# Side-chain swaps in a minibinder against a Crp/Fnr family regulator

The target was a bacterial transcriptional regulator of the Crp/Fnr family, and the binder a two-helix protein of 63 residues. However plausible, the structures and binding effects described here were computed, never measured.

Target sequence: MQGQTRHACNSAVMTLPYRAGPAGPGEQKMTHPEILLKQVPLFRFLRAEDSRHLAALLQKQTLRKGDSLFREGEEGHSLYMITAGKIKILRQSRDGDEVILAVLSAGDFCGEMALLDGLPRSADAVAAEETQLYGLNRKDFIAYVMNNETAVKAILATLSKRLRKADDFLEDVFFRNVAARLAKKLIELAGSNGCRIEDGGLIKLNVTQKDLAGMIGATRESVNKELRSLREKNLIALSGNTIVIDDLEALKQRIR

Starting design: SQKEREIQHPKEVLDMTFYLKMYIFELAFYLLDKFNFPAEKFEKMYEKLIKNYKKNKEIIKKM

Co-folded model of the target and the binder:
Amino acid sequence: MQGQTRHACNSAVMTLPYRAGPAGPGEQKMTHPEILLKQVPLFRFLRAEDSRHLAALLQKQTLRKGDSLFREGEEGHSLYMITAGKIKILRQSRDGDEVILAVLSAGDFCGEMALLDGLPRSADAVAAEETQLYGLNRKDFIAYVMNNETAVKAILATLSKRLRKADDFLEDVFFRNVAARLAKKLIELAGSNGCRIEDGGLIKLNVTQKDLAGMIGATRESVNKELRSLREKNLIALSGNTIVIDDLEALKQRIR
Amino acid sequence: SQKEREIQHPKEVLDMTFYLKMYIFELAFYLLDKFNFPAEKFEKMYEKLIKNYKKNKEIIKKM
């Protein structure tokens, strides 16, 4: 087997930035769920005892590509933390087209809003690929958050970030043409979801043209046309649901 | 010459994002009030939201 046919990239598997170091005398190693909790804004500053307790309440779940985690209008029962894979947050237009409001990956969480305000789910959450996640039920989530000022501040910071991303989406849709919106989205995905597959040059993305269209507010036909144009200019390569970015800097020149 | 912005479902995109943002602001203001945190940052963001929504509706009328 040639080593290059097994990519070092596995974007579906979360790589945690914090690692349990060698245990000091008398210290317990943190479990994987405890490490995950420290990387999630809601739980970042939990004491070790609280982190262990909360981690023991997590319920692991696996979704196949296309599986629904929850749907708009459903009663919310759990918060979800993603450890591998991708979740699309989306709403459907009247014609049944999808508007993708966010794509969440390892380290992200979703489902908190319905638990905090008691209202039905505000959007669909659908697995964009095989996804592993941990659920935390409503009772346990509320017990920790509503008595923890730091957790509330983290929720407010997350809400502010989501508002900013929604503003960016609208600005792109109303002030950039399809080619520029697509280039900007590909660069964004390369930074957050990309895998390098050669020495320093190539970035692999696993994303459908349908999802790209939903993310930039364009038709699939327009996205296909623009992707083929980029391929003809040797800026990307296309194979099924895989896009390889050959020249990231040249692609950046197409944002206007 | 400048190509038209090929916006699929522009009114729906505008309205969906507006309602999402309104929902987020309602939750944020609830939490800010409940924990007696200063709301000025979110109030300024809210004022900008309303102004931009009106502006973008006018853009859609011209399309």
């Amino acid at each position: 087997m040639q080593g290059q046919t097994r990519h070092a990239c596995n974007s579906a598997v979360m790589t945690l930035p914090y690692r349990a170091g060698p245990a000091g005398p008398g210290e317990q190693k943190m479990t994987h769920p405890e490490i995950l909790l420290k990387q999630v804004p809601l739980f970042r500053f939990l004491r070790a005892e609280d982190s262990r307790h909360l981690a023991a309440l997590l319920q692991k779940q696996t979704l196949r590509k296309g599986d629904s985690l929850f749907r708009e209008g459903e009663e919310g029962h759990s918060l979800y933390m993603i450890t591998a894979g991708k979740i699309k947050i989306l709403r459907q237009s009247r014609d049944g087209d999808e508007v993708i409001l966010a794509v969440l990956s390892a380290g992200d969480f979703c489902g908190e809003m319905a638990l905090l305000d008691g209202l039905p789910r505000s959007a669909d959450a659908v697995a964009a690929e095989e996804t592993q996640l941990y659920g935390l039920n409503r009772k346990d989530f509320i017990a920790y958050v509503m008595n923890n000022e730091t957790a509330v501040k983290a929720i407010l910071a997350t809400l502010s970030k989501r508002l900013r991303k929604a503003d960016d989406f609208l600005e792109d849709v109303f002030f950039r043409n399809v080619a520029a919106r697509l280039a900007k989205k590909l660069i964004e995905l390369a930074g957050s979801n990309g895998c390098r597959i050669e020495d320093g040059g190539l970035i692999k993305l696993n994303v459908t043209q349908k999802d790209l269209a939903g993310m930039i507010g364009a038709t699939r036909e327009s996205v296909n046309k623009e992707l083929r144009s980029l391929r003809e200019k040797n800026l990307i390569a296309l194979s099924g649901n895989t896009i390889v970015i050959d020249d990231l800097e040249a692609l950046k020149q197409r944002i206007r | 010459s400048q190509k038209e912005r090929e916006i699929q479902h522009p009114k729906e995109v505008l309205d969906m994002t507006f309602y999402l943002k309104m929902y987020i602001f309602e939750l944020a203001f609830y939490l800010l009030d409940k924990f007696n945190f200063p709301a000025e940052k979110f109030e300024k963001m809210y004022e900008k939201l309303i102004k931009n929504y009106k502006k973008n509706k006018e853009i859609i009328k011209k399309m």

The binder's first helix lay along a largely hydrophobic helical stretch of the target, from V152 to F174. Binder I24, L27 and L31 met target leucines there, and binder K21 formed a salt bridge with target D167. The helix's N-terminal end made polar contacts around target R94, D97 and S222. The second helix ran back alongside, setting F42, M45 and I60 against target L156, L163 and F174, respectively. Each trial altered the best design so far, called the working design.

## Trial 1: F42S

Engineered into the working design, F42S loosened predicted binding. Binder F42 had rested against target L156, and with serine there the binder could not be placed reliably. Losing the ring probably left a gap in the hydrophobic packing, so F42 stayed.

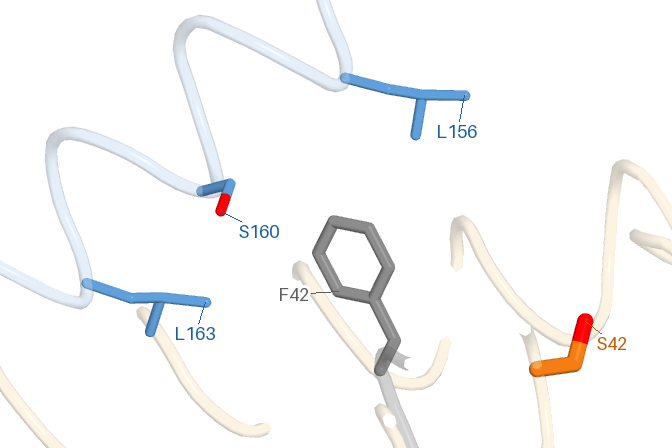
F42S laid onto the earlier pose, with the old side chain gray, the new one orange, and target L156, S160 and L163 blue. Each close-up shows one of several predicted models, with close polar atoms joined by dashes; a bond that most other predictions lack is treated as absent in the text.

## Trial 2: K3H+L31I

K3H+L31I came out weaker than the working design in the prediction and was dropped. Binder K3 had lacked a steady partner, whereas L31 had leaned on target V152 and L156. The variant gave no dependable pose. A poor fit of β-branched isoleucine seemed the likelier cause, but neither swap was tested alone.

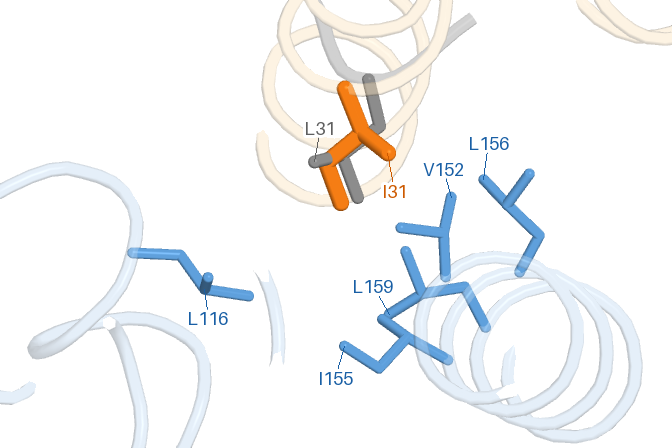
L31I among target L116, V152, I155, L156 and L159.

## Trial 3: E12T

With E12T installed, the design was predicted to be an inferior binder. Binder E12 had touched target S93 and hydrogen-bonded to the backbone of R94. The new pose was uncertain, but threonine may have been too short to reach that loop, and it suits a helix less well. Glutamate was kept.

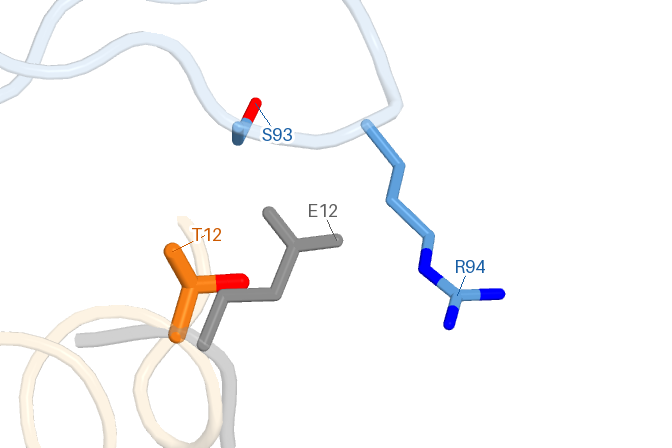
E12T beside target S93 and R94.

## Trial 4: I60L

What I60L did to modelled binding was essentially nothing. Both isomers reached from the binder's second helix to target F174, suggesting that the ring accepted either shape of aliphatic partner. The working design retained I60.

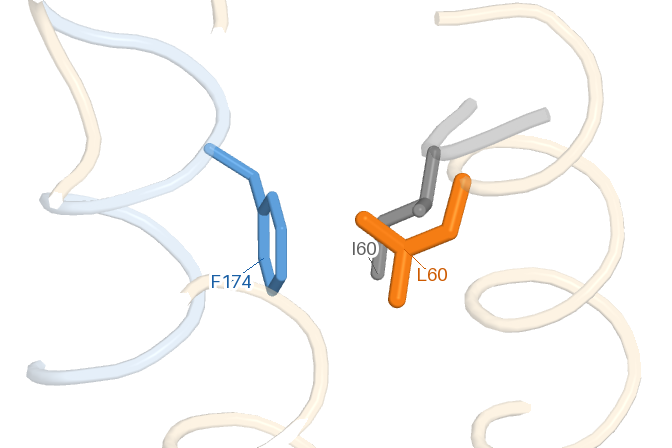
I60L next to target F174.

## Trial 5: K3S

Built into the working design, K3S preserved predicted binding. The lysine had held no lasting contact, and serine only grazed target V178 and S222, as might be expected at the fringe of an interface. The swap was not adopted.

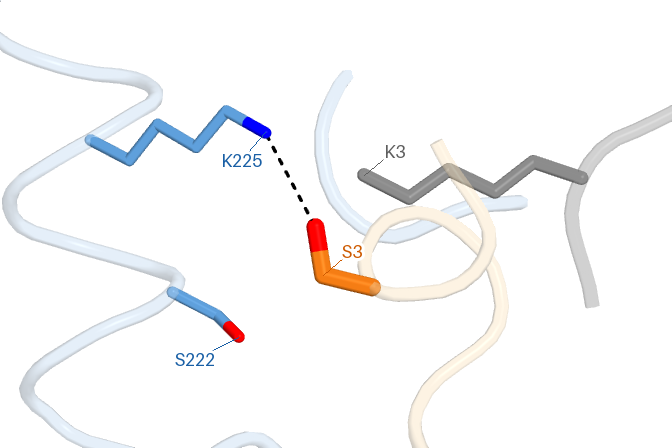
K3S near target S222 and K225, with the old binder laid onto the new pose.

## Trial 6: L20Y

Against the working design, L20Y was computed to bind far more strongly. Binder L20 had scarcely reached target L101, while tyrosine settled against both L101, on a strand, and A166, on the long helix. The larger ring apparently filled a space between them that leucine had left open. Y20 was carried forward.

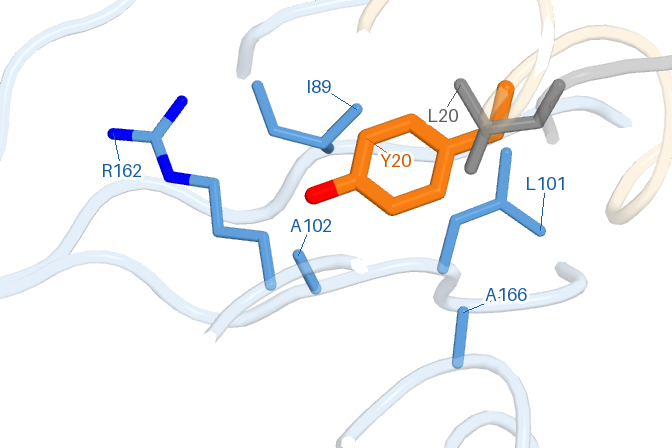
L20Y among target I89, L101, A102, R162 and A166.

## Trial 7: L14I

With L14I in place, the design made a poorer binder in the model. Binder L14 had spanned target L170 and F174, but isoleucine kept only F174, and binder R5 also stopped packing against that ring. Moving the branch closer to the backbone probably cost the reach to L170. L14 stayed.

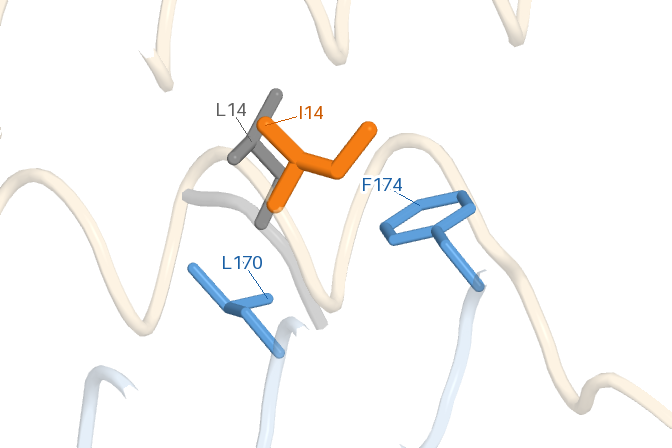
L14I with target L170 and F174.

## Trial 8: P10L

The effect of P10L on predicted binding was to improve it greatly. Binder P10 had only brushed target F174, whereas leucine packed against it. Nearby, binder R5 exchanged its contacts with target F174 and R181 for a salt bridge to E221, and binder H9 gained packing and a hydrogen bond to the backbone at target A218.

Leucine offered more hydrophobic surface and supplied the backbone NH that proline lacks, so better packing and a more regular helix may both have helped. L10 joined the working design.

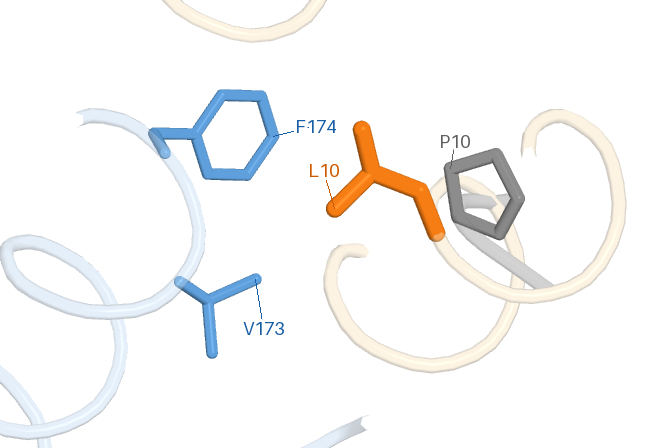
P10L beside target V173 and F174.

## Trial 9: Y20F

Introduced into the working design, Y20F left computed binding about the same. Phenylalanine held on to target L101 but not A166, and binder L27 picked up target E112. This suggested that the advantage over leucine lay in the aromatic ring, with the hydroxyl dispensable. Y20 remained.

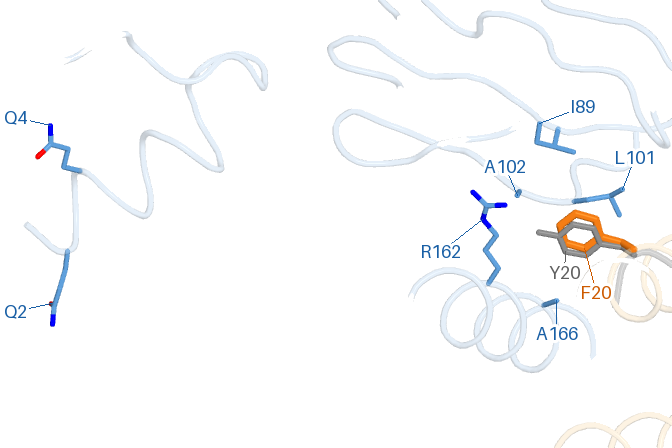
Y20F with target residues including L101, R162 and A166.

## Trial 10: Q2E+L10Y

Q2E+L10Y was equivalent to the working design in predicted binding. Binder Y10 added target V173 to the F174 contact. However, where binder Q2 had skimmed target E221, glutamate brought a like charge close to it. Binder E6, H9 and E12 also lost, respectively, a hydrogen bond to target S222, packing with D97 and a salt bridge to R94. Gains and losses may have cancelled, or both swaps may have mattered little. Neither was kept.

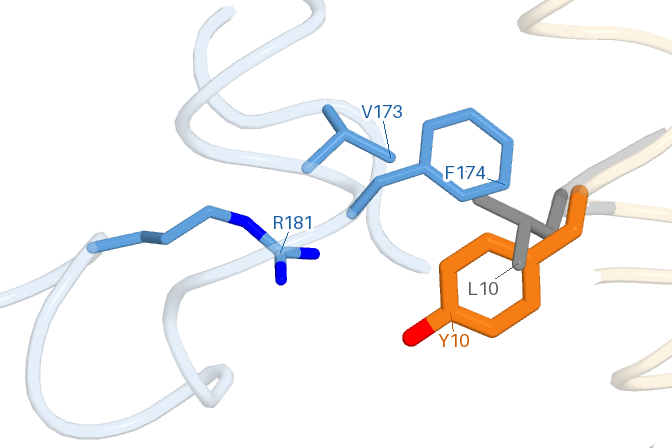
L10Y near target V173, F174 and R181.

## Trial 11: I59F

Carrying I59F, the design was expected to be an equivalent binder. Binder I59 had touched target F174 and F175, while phenylalanine met only F174, and binder M16 gained target S93. The extra bulk seemed to offer no net benefit, and I59 stayed.

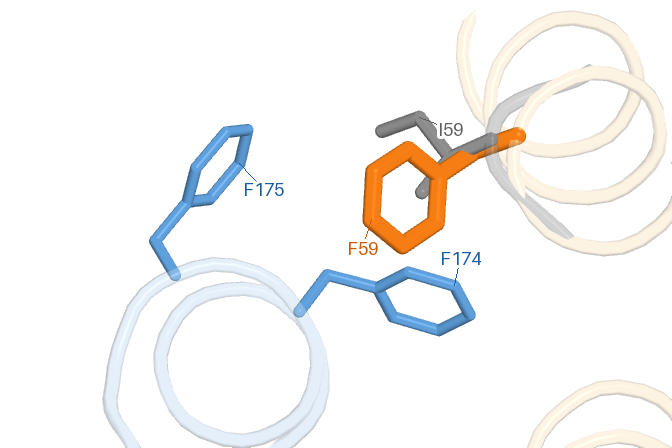
I59F beside target F174 and F175.

## Trial 12: Y23R+K41D

Y23R+K41D did essentially nothing to predicted binding. Binder R23 kept tyrosine's contacts with target M113 and S122 and added packing with L119, a salt bridge to D117 and a hydrogen bond to the P120 backbone. Binder K41 had hydrogen-bonded to target S160 while lying near the like-charged R164, and aspartate made no steady contact. The new polar bonds may merely have repaid the cost of shedding water, or offset the lost one. Both swaps were set aside.

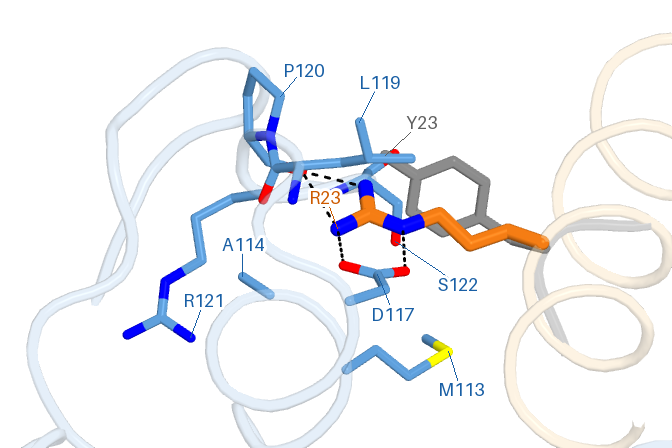
Y23R among target M113, D117, L119, P120 and S122.

## Trial 13: K34I

Placed in the working design, K34I maintained modelled binding. Either side chain lay against target M146, though binder H9 lost its packing with target D97 in the variant. Lysine's methylene chain probably already gave the methionine enough nonpolar surface, and K34 was retained.

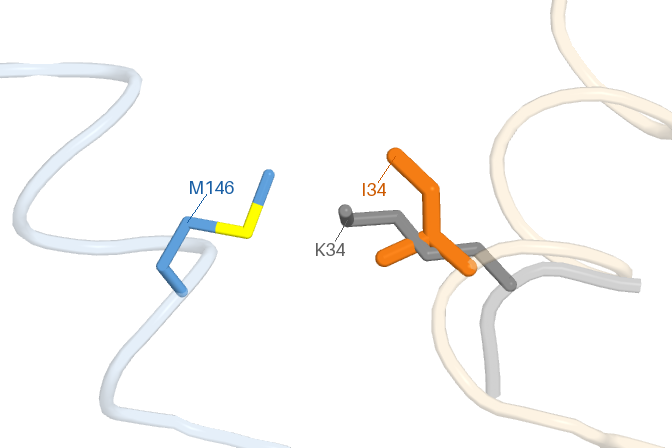
K34I next to target M146.

## Trial 14: I60R

Compared with the working design, I60R was predicted to bind far more weakly. Binder I60 had covered target F174, but arginine found no stable partner. The first helix felt the change too: L10 moved from target F174 to V173, L14 lost target L170, and M16 lost target R91, although T17 gained target F169. Since leucine had been tolerated at position 60, the long, charged side chain probably disrupted the hydrophobic cluster around target F174. I60 stayed.

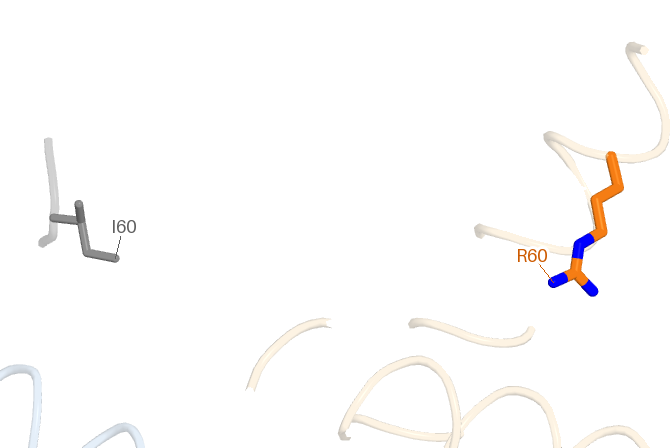
I60R, with the old binder laid onto the new pose.

## Trial 15: V13M

With V13M installed, the design was a worse binder by computation. Methionine touched the same target residues as valine: V99, F169, V173 and G217. Elsewhere, binder H9 lost its packing with target D97 and its hydrogen bond to the A218 backbone, and binder L14 lost target L170. The longer side chain may have overfilled a snug site and displaced its neighbours. Valine was kept.

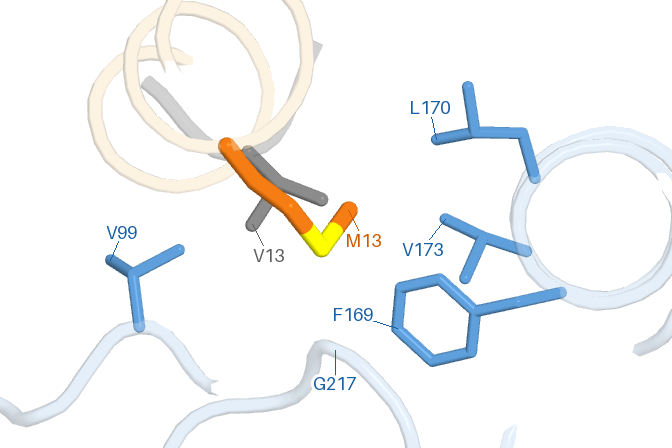
V13M among target V99, F169, L170, V173 and G217.

## Trial 16: Y19E+L49T

What Y19E+L49T did to predicted binding was improve it. Neither original residue had engaged the target steadily. Binder E19 now formed a salt bridge with target R91, while T49 only glanced off target D167. Binder E26 also gained target L116, and binder L27 gained target E112 and L115. The charge pair was an attractive explanation, but the swaps were never separated, so the credit belonged to them jointly. Both were carried forward.

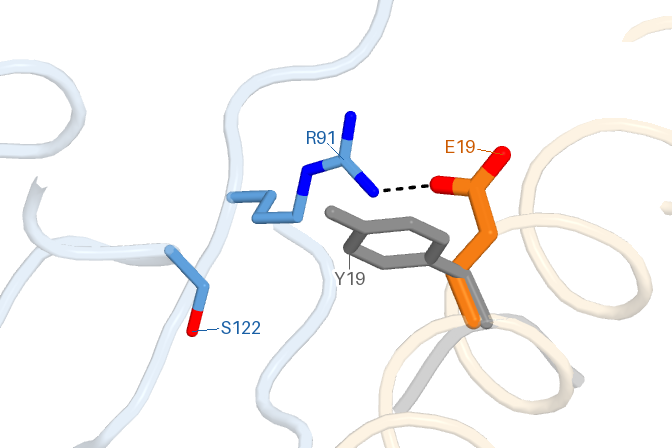
Y19E near target R91 and S122.

## The final design

The best design overall was that of trial 16, which differed from the start by P10L+Y19E+L20Y+L49T. It was predicted to bind far better than the starting design, and its interface was modelled with confidence.

Final sequence: SQKEREIQHLKEVLDMTFEYKMYIFELAFYLLDKFNFPAEKFEKMYEKTIKNYKKNKEIIKKM

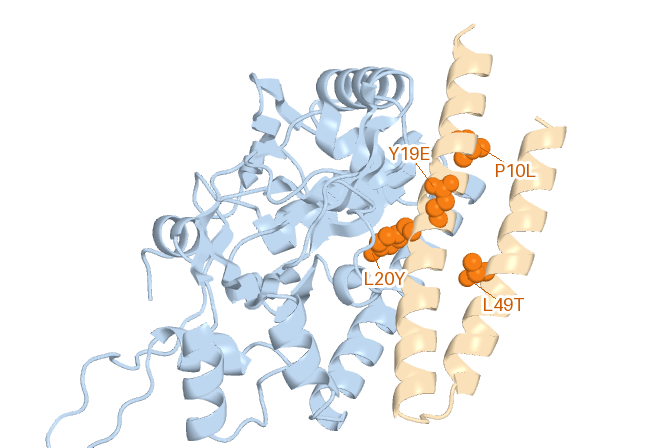
The whole final complex, with the target pale blue, the binder pale orange and the side chains that differ from the start as orange spheres.

## What this target wants from a binder

The predictions favored a closely fitted hydrophobic face along the target's long helix. The largest gains came from an aromatic ring at binder position 20, against target L101, and from leucine in place of proline at position 10, against target F174. Binder L14, I59 and I60 completed the cluster around F174, with either isoleucine or leucine serving at 60. Compact V13 suited the site by target F169, while binder L31 and F42 covered target L156.

At the edges, the predictions favored glutamate at binder position 12, reaching the target's R94 backbone. The best design also paired binder E19 with target R91 and binder K21 with target D167, though neither bridge was tested in isolation.

They disfavored arginine at binder position 60, serine at 42, threonine at 12, methionine at 13 and isoleucine at 14, and possibly at 31. Reach and shape appeared to matter as much as hydrophobicity, and added contacts alone did not guarantee better predicted binding.